Designing a Minibinder for an EfeO-Type Cupredoxin-Like Domain

A site built mostly from loops, with methionines and phenylalanines lying beside basic side chains, poses a double chemical problem. A binder must fit closely enough to keep water off the nonpolar groups, yet it pays a penalty for any polar group that it buries without a partner. The site in this example belonged to an EfeO-type cupredoxin-like domain-containing protein from Sphingomonadales, and the binder was a helical minibinder of 63 residues.

Target sequence: MARGTLLLMAAGLALLPPSSTFGAASIAYAAAPKVHTVVMDKMKFGPVPKNIRAGDTILWVNRDMFRHTATARDKSFNIDLPAGKSGKTVIRKSGKIPFYCIFHPGMKGQLVVAK

Starting binder sequence: QEDEMFQQHFDEFMEFLRNNKVSAEKARKAMELLVKAYPGADPRLVRRNLRLLEELLREKAAQ

Co-folded model of the target and the binder:
């Protein structure tokens, strides 16, 4: 009885790929940091992407006709963009990060950053 | 207080309009938002800047 069942389990282990395919799986595992875009227009921050991870980059795009900042309330980032300019912030902390424009305090948003 | 900040942003806005193609409708809406952002600005300063904006928009429309 242990005779046939045990052989089937052993056969499953013998199907593991040789070392040559191991390197390909390792390459697919390495995910590069992502770039996420947040637009500033009409005295507002546009939609904030939902899939931000620590180590990712935010590309802030000021499409408005006014100077804006994106300033984290915890001071973890501050980027100052003249009208029509863009800039990048690397996000290093996970969690909820409220942010606002220093010049227009009603202009605010929140990053939600996974580990 | 607010007059200096309002004027600085208005001057930068006017320079942006001189250097870029923006519809008169979009420019007027943007000015409305700027005025609302500075409710303590001197009304005489606001009226002067509104006149300057409309003159620029008329000049651009004539080109």
């Amino acid at each position: 009885m242990a005779r046939g069942t045990l052989l089937l389990m052993a056969a499953g282990l013998a199907l593991l790929p040789p070392s040559s395919t191991f390197g390909a799986a390792s390459i697919a595992y390495a995910a590069a940091p992502k770039v996420h875009t947040v637009v500033m227009d009409k005295m507002k921050f546009g939609p904030v992407p939902k899939n931000i991870r620590a180590g990712d980059t935010i590309l802030w795009v000021n499409r408005d006709m006014f100077r804006h900042t994106a300033t984290a309330r915890d001071k973890s980032f501050n980027i100052d963009l003249p009208a029509g300019k863009s800039g990048k912030t690397v996000i290093r902390k996970s969690g909820k990060i409220p942010f606002y424009c220093i010049f227009h305090p009603g202009m605010k948003g929140q990053l939600v950053v996974a580990k | 207080q607010e007059d200096e900040m309002f004027q600085q942003h208005f001057d930068e806005f006017m320079e942006f309009l001189r250097n870029n193609k923006v519809s008169a409708e979009k420019a007027r809406k943007a000015m409305e938002l700027l005025v609302k952002a500075y409710p303590g600005a001197d009304p005489r300063l606001v009226r002067r800047n509104l006149r300057l904006l409309e003159e620029l928009l008329r000049e651009k429309a004539a080109q």

Every structure and every verdict on binding here was computed from a model, not measured.

In the starting complex, helix 1 of the binder set His9 against target Phe103, Phe13 against target Met65 and Phe66, and Phe16 against target Met65 and Ala83. Val22, in the following loop, also met target Met65. From helix 2, Ala30 lay on target Met65 and Phe66, Leu33 on target Lys42 and Met43, and Leu34 on target Phe66. A script chose the mutations, all of them in the binder. Each mutant was made from and compared with the working design, the best sequence found up to that point.

(1) Binding after Ala30Val/Met31Tyr was predicted to be weaker. Ala30 in helix 2 had rested against target Met65 and Phe66, whereas its neighbour Met31 had no lasting contact with the target. The mutant could not be placed reliably on the site, so its contacts were unknown. A branched valine may have crowded a space suited to a methyl group, but the tyrosine could also have contributed. The starting sequence remained the working design.

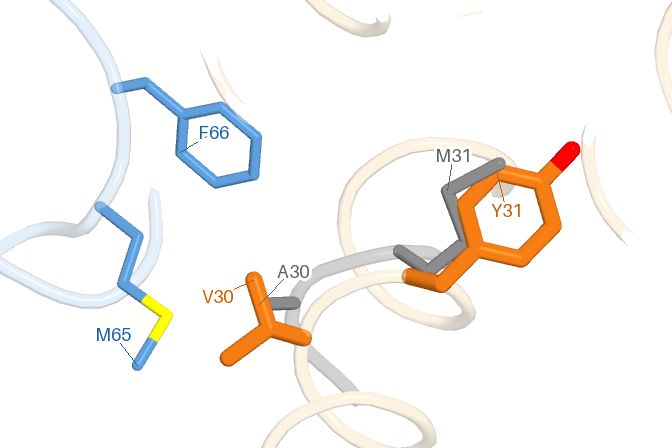
Ala30Val/Met31Tyr is shown with target Met65 and Phe66, with old side chains in gray, new ones in orange and target residues in blue. Dashes in these pictures mark polar contacts in a single prediction; only those that persist from model to model count as bonds in the text.

(2) For Phe13Trp, computed binding to the target held steady. The tryptophan in helix 1 covered target Met65 and Phe66 as the phenylalanine had, and contacts appeared elsewhere between binder Met5 and target Phe103 and between binder His9 and target Arg67. The position seemed to have room for a larger aromatic ring, but the added contacts brought no clear advantage, and Phe13 was retained.

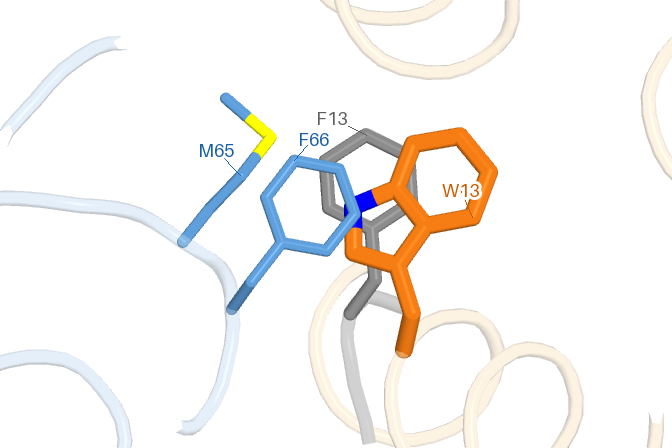
Phe13Trp is shown with target Met65 and Phe66.

(3) With Val22Met, affinity for the target was predicted to decrease. The loop valine had leaned on target Met65, and the methionine mutant gave no dependable model of the complex. Both side chains are nonpolar, which suggested that shape mattered: valine is short and has little freedom to lose, whereas methionine is longer and more flexible. The mutation was discarded.

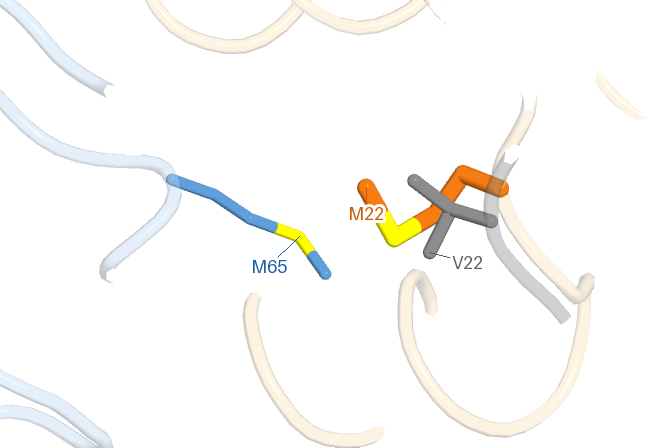
Val22Met is shown beside target Met65.

(4) The Ala30Leu mutant was modelled as a likely looser binder than the working design. Alanine had fitted against target Met65 and Phe66, but with leucine the position of the binder became uncertain. Because this mutation was made alone, it pointed directly to position 30. The likeliest reading was that helix 2 approached the target too closely there to admit three more carbons. Ala30 stayed.

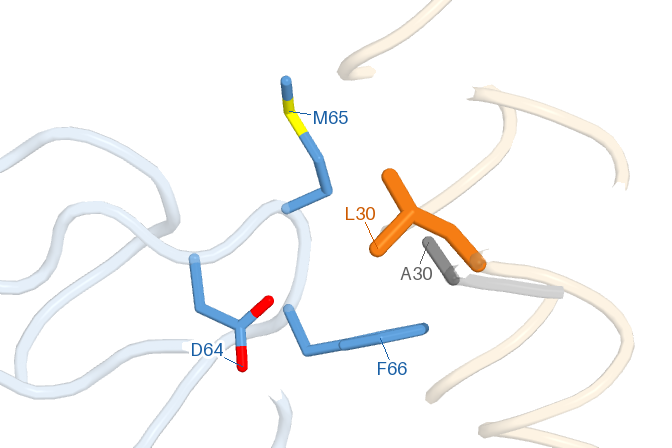
Ala30Leu is shown with target Asp64, Met65 and Phe66.

(5) Once Glu2Asp/Ala24Pro was introduced, binding was expected to stay level with that of the working design. Neither position, one early in helix 1 and the other early in helix 2, engaged the target before or after, although binder Met5 gained a contact with target Phe103. Proline is often tolerated in the first turn of a helix, which may explain why it did no evident harm. Neither mutation was kept.

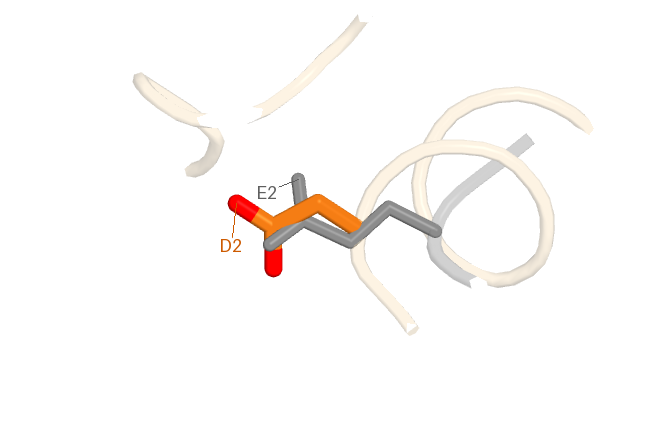
Glu2Asp is shown, with no target residue near enough to be drawn.

(6) The Val22Leu/Ala30Ile mutant was predicted to show far weaker binding than the working design. Both original residues had touched target Met65, and Ala30 had touched target Phe66 as well. No trustworthy bound arrangement emerged once they were enlarged. The loss could not be divided between them, but it agreed with mutants 3 and 4 in suggesting little spare room on this side of target Met65. The pair was rejected.

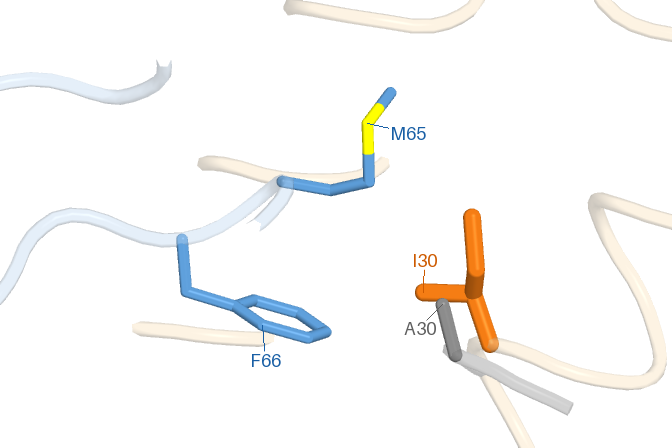
Ala30Ile is shown with target Met65 and Phe66.

(7) Binding after Leu17Phe was computed to be weaker. Leu17 in helix 1 had only grazed target Met65, and the mutant complex was too uncertain to interpret. So slight a contact did not explain the loss, although a rigid ring might have disturbed the packing of nearby binder residues. The leucine was retained.

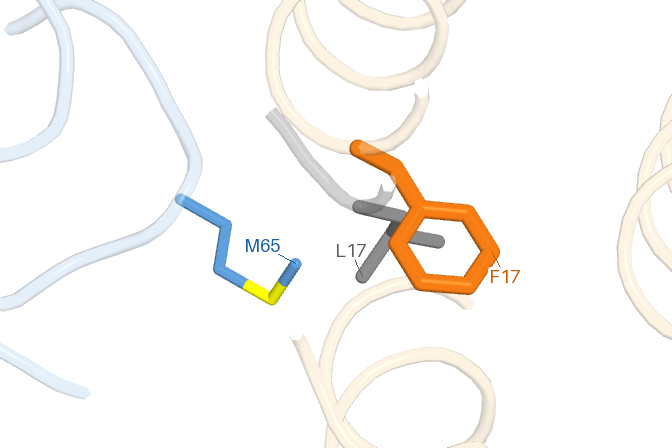
Leu17Phe is shown beside target Met65.

(8) For Lys36Ala, predicted binding to the target was essentially unchanged. This helix 2 position made no persistent contact with the target as either lysine or alanine. Removing the long chain and its positive charge apparently cost the interface little, and the working design was left as it was.

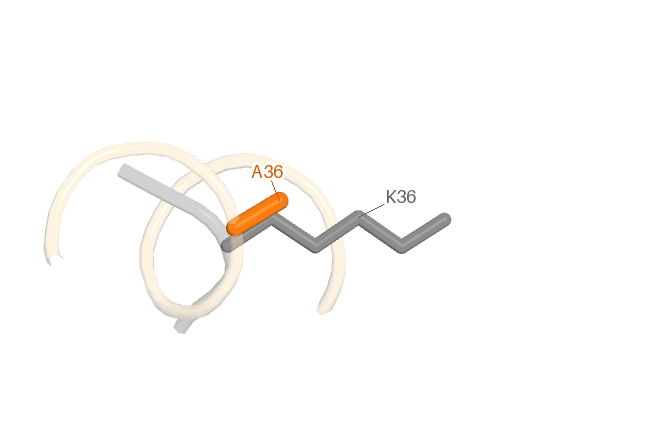
Lys36Ala is shown, with no target residue within drawing range.

(9) With Gln1Met/Asp11Glu, affinity for the target was expected to stay about where it was. Gln1 lay at the amino terminus and Asp11 in helix 1, and neither they nor their replacements settled against the target. A nonpolar side chain generally helps only when it has a surface to cover, and the new methionine seemed to find none. The mutations were not carried forward.

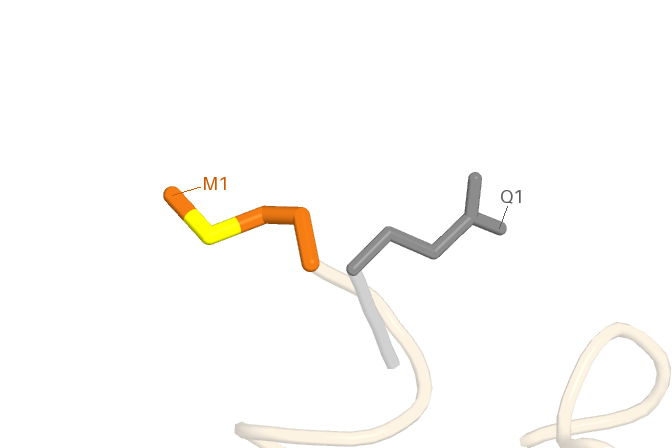
Gln1Met is shown, with no target residue close enough to appear.

(10) The Phe13Leu/Ala37Gly mutant was computed to be a likely looser binder than the working design. Phe13 had covered target Met65 and Phe66, while Ala37 in helix 2 had brushed target Met43 and His104. The mutant had no well-defined placement on the target. Leucine offers less surface than either aromatic residue seen at position 13, and glycine tends to destabilize a helix, so either mutation could have been responsible. Both were dropped.

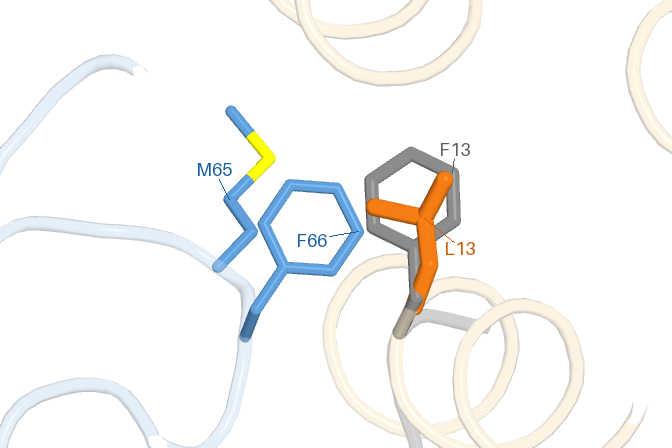
Phe13Leu is shown with target Met65 and Phe66.

(11) Once Leu33Arg was made, binding was expected to increase greatly relative to the working design. The arginine in helix 2 lay against target Lys42 and Met43, the same partners that leucine had, so the contacts did not account for the gain. One possibility was that its methylene groups preserved the packing while its charged tip was better suited to the surrounding water. A simple charge argument would have discouraged placing arginine beside lysine. This mutant became the working design.

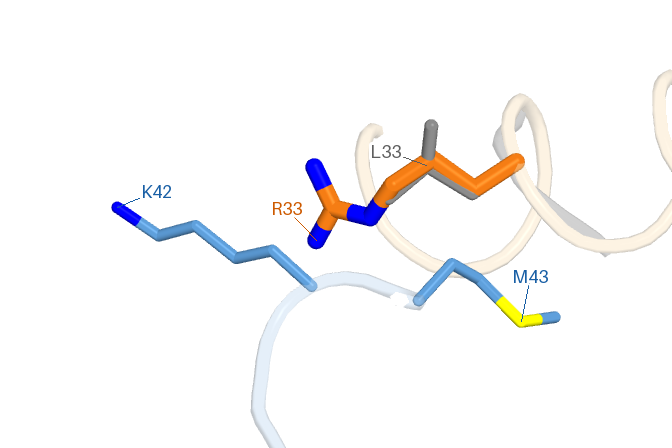
Leu33Arg is shown with target Lys42 and Met43.

(12) The Glu55Gln mutant was predicted to bind on a par with the new working design. Position 55 in helix 3 had no regular partner on the target as either the acid or the amide, and its negative charge appeared to matter little. Glu55 was left in place.

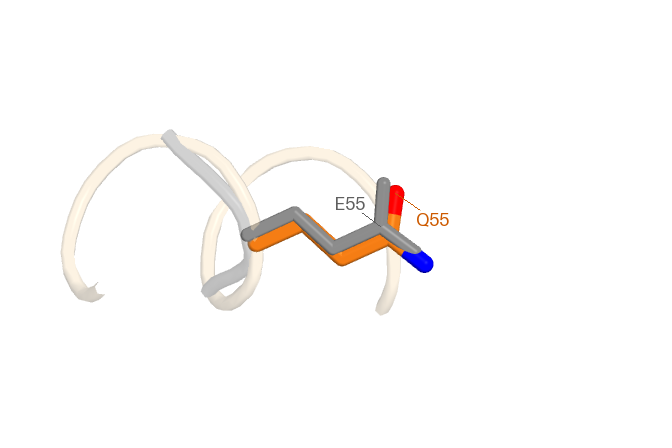
Glu55Gln is shown, with no target residue near enough to be included.

(13) Binding after Gln8Trp/Glu12Trp was modelled as weaker. Both original helix 1 residues had made only glancing contact with target Arg67. Trp8 now lay against target Arg67 and Phe103, whereas Trp12 found no stable partner. The new packing was perhaps outweighed by the removal of a negative charge near the arginine, or by the awkwardness of two bulky rings one turn apart. The mutant was set aside.

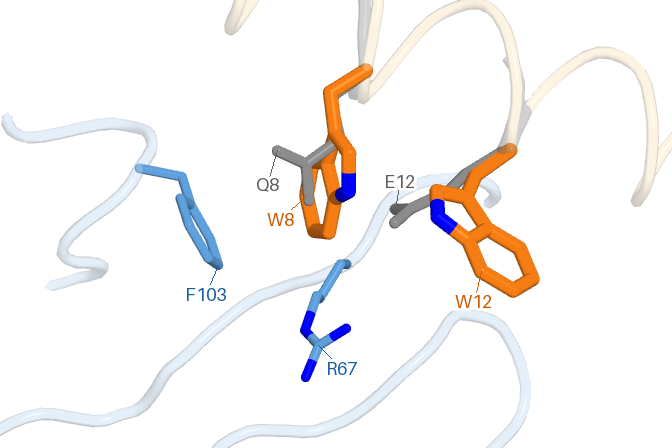
Gln8Trp/Glu12Trp is shown with target Arg67 and Phe103.

(14) For His9Gln/Asn19Gly, predicted binding to the target was much higher. Gln9 in helix 1 kept the contact that histidine had made with target Phe103 and added a hydrogen bond to target His104. Elsewhere, binder Glu12 formed a salt bridge with target Arg67. Position 19, late in the same helix, did not engage the target in either form. The flexible glutamine amide plausibly reached a partner that the histidine ring could not, although glycine might have helped by easing the turn out of the helix, and neither mutation was tested alone. Both joined Arg33 in the working design.

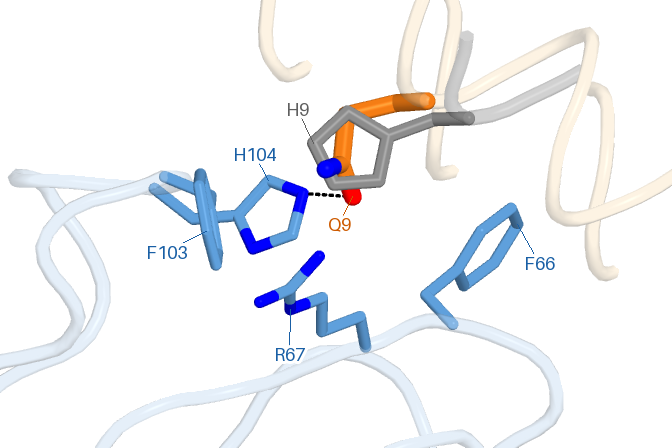
His9Gln is shown with target Phe66, Arg67, Phe103 and His104.

(15) With Glu2Met, affinity for the target was predicted to remain much the same. Methionine, like the glutamate it replaced and the aspartate of mutant 5, formed no lasting contact from this early position in helix 1. The interface seemed indifferent to whether the side chain was acidic or nonpolar, and the mutation was not adopted.

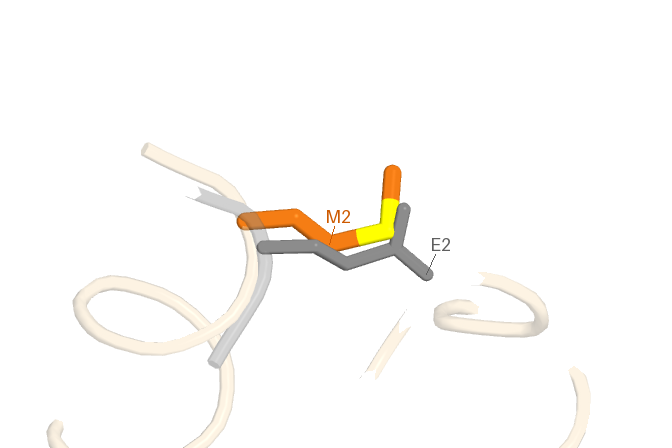
Glu2Met is shown, with no target residue close enough to be drawn.

(16) The Glu12Gln/Phe13Trp mutant was modelled as likely to bind more loosely than the working design. The salt bridge from Glu12 to target Arg67 gave way to a marginal contact from the neutral glutamine, while Trp13 still covered target Met65 and Phe66. Since Phe13Trp alone had been tolerated in mutant 2, the lost charge was the more probable cause, though that comparison came from an earlier working design. Neither mutation was retained.

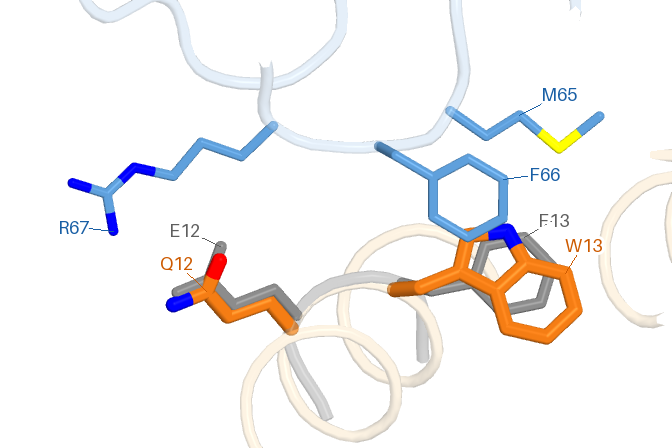
Glu12Gln/Phe13Trp is shown with target Met65, Phe66 and Arg67.

(17) Once Glu12Asp/Leu17Gln was introduced, binding was expected to decrease relative to the working design. Aspartate kept the negative charge but only skimmed target Arg67, and the salt bridge was lost, presumably because the side chain was one methylene shorter. Gln17 grazed target Met65 much as leucine had. The result suggested that reach mattered along with charge at position 12, although a polar residue at position 17 could also have loosened the binder's own packing. The pair was discarded.

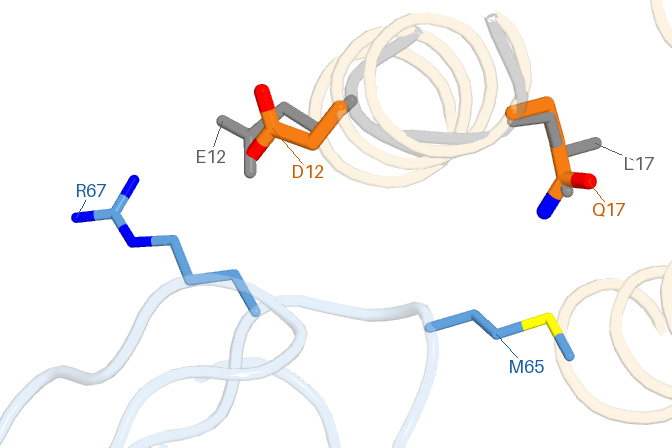
Glu12Asp/Leu17Gln is shown with target Met65 and Arg67.

(18) The Lys26Ser/Ala30Gly mutant was predicted to bind about as well as the working design. In helix 2, position 26 remained at the fringe of target Met65, while Gly30 kept only a faint contact with target Met65 and Phe66 where alanine had fitted closely. Taken with mutants 1, 4 and 6, this implied that position 30 tolerated a loss of bulk more readily than an addition. The working design did not change.

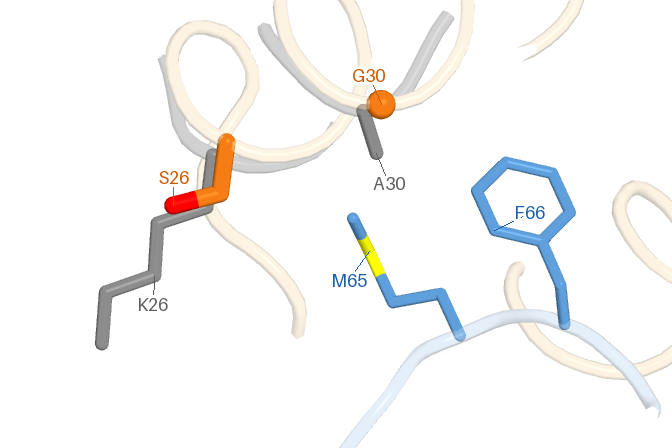
Lys26Ser/Ala30Gly is shown with target Met65 and Phe66.

(19) Binding after Leu52Ala was computed to be about the same. Neither leucine nor alanine at this helix 3 position held a contact with the target, consistent with that helix having little direct part in recognition. The result did not establish whether the binder's own stability had changed. Leu52 was kept.

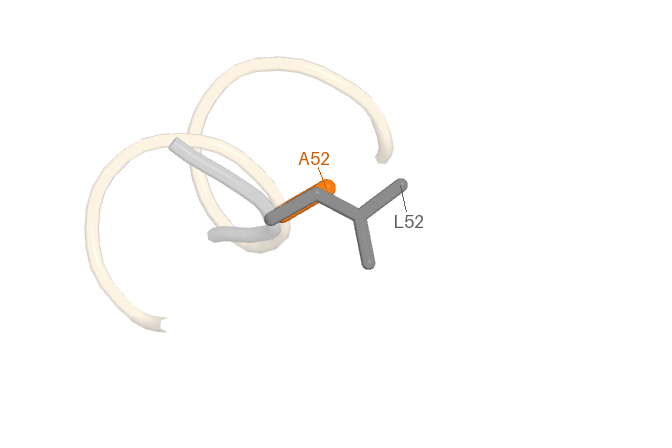
Leu52Ala is shown, with no target residue near enough to appear.

The best design overall was mutant 14, which differed from the start by His9Gln/Asn19Gly/Leu33Arg. Its predicted binding was far stronger than that of the starting design, and its interface was modelled with confidence.

Final binder sequence: QEDEMFQQQFDEFMEFLRGNKVSAEKARKAMERLVKAYPGADPRLVRRNLRLLEELLREKAAQ

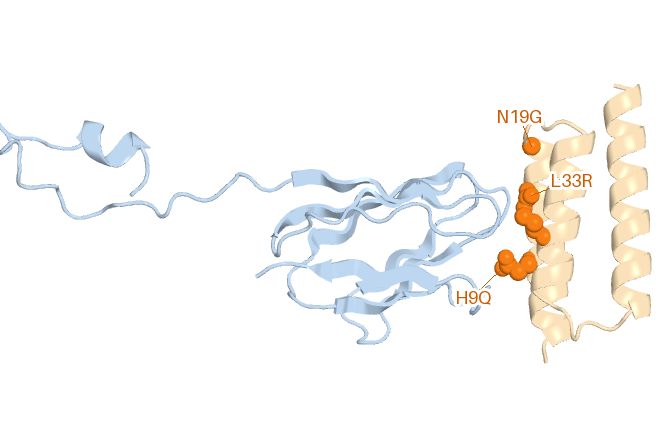
The whole final complex is shown with the target in pale blue, the binder in pale orange and the side chains that differ from the start as orange spheres.

For this target, the predictions favored a closely fitted nonpolar surface around target Met65 and Phe66. The binder supplied it with an aromatic ring at position 13, a compact valine at 22 and a small residue at 30, where alanine served and glycine appeared tolerable. Binder Phe16 covered target Met65 and Ala83, and binder Leu34 covered target Met43 and Phe66. Binder Met5 rested on target Phe103, while binder Tyr38 hydrogen-bonded to the backbone of that residue and lay against target His104. These last four binder positions were never varied, so their preferences remained untested.

Around that nonpolar patch, the predictions favored long polar side chains on the binder: arginine at 33 against target Lys42 and Met43, glutamate at 12 paired with target Arg67, and glutamine at 9, introduced together with Gly19, touching target Phe103 and hydrogen-bonding to target His104. They disfavored larger side chains at binder positions 22 and 30 and phenylalanine at 17. On the less certain evidence of double mutants, they also disfavored neutralizing or shortening Glu12 and giving up the ring at 13. The mutations tried at the amino terminus and in helix 3 offered no predicted gain.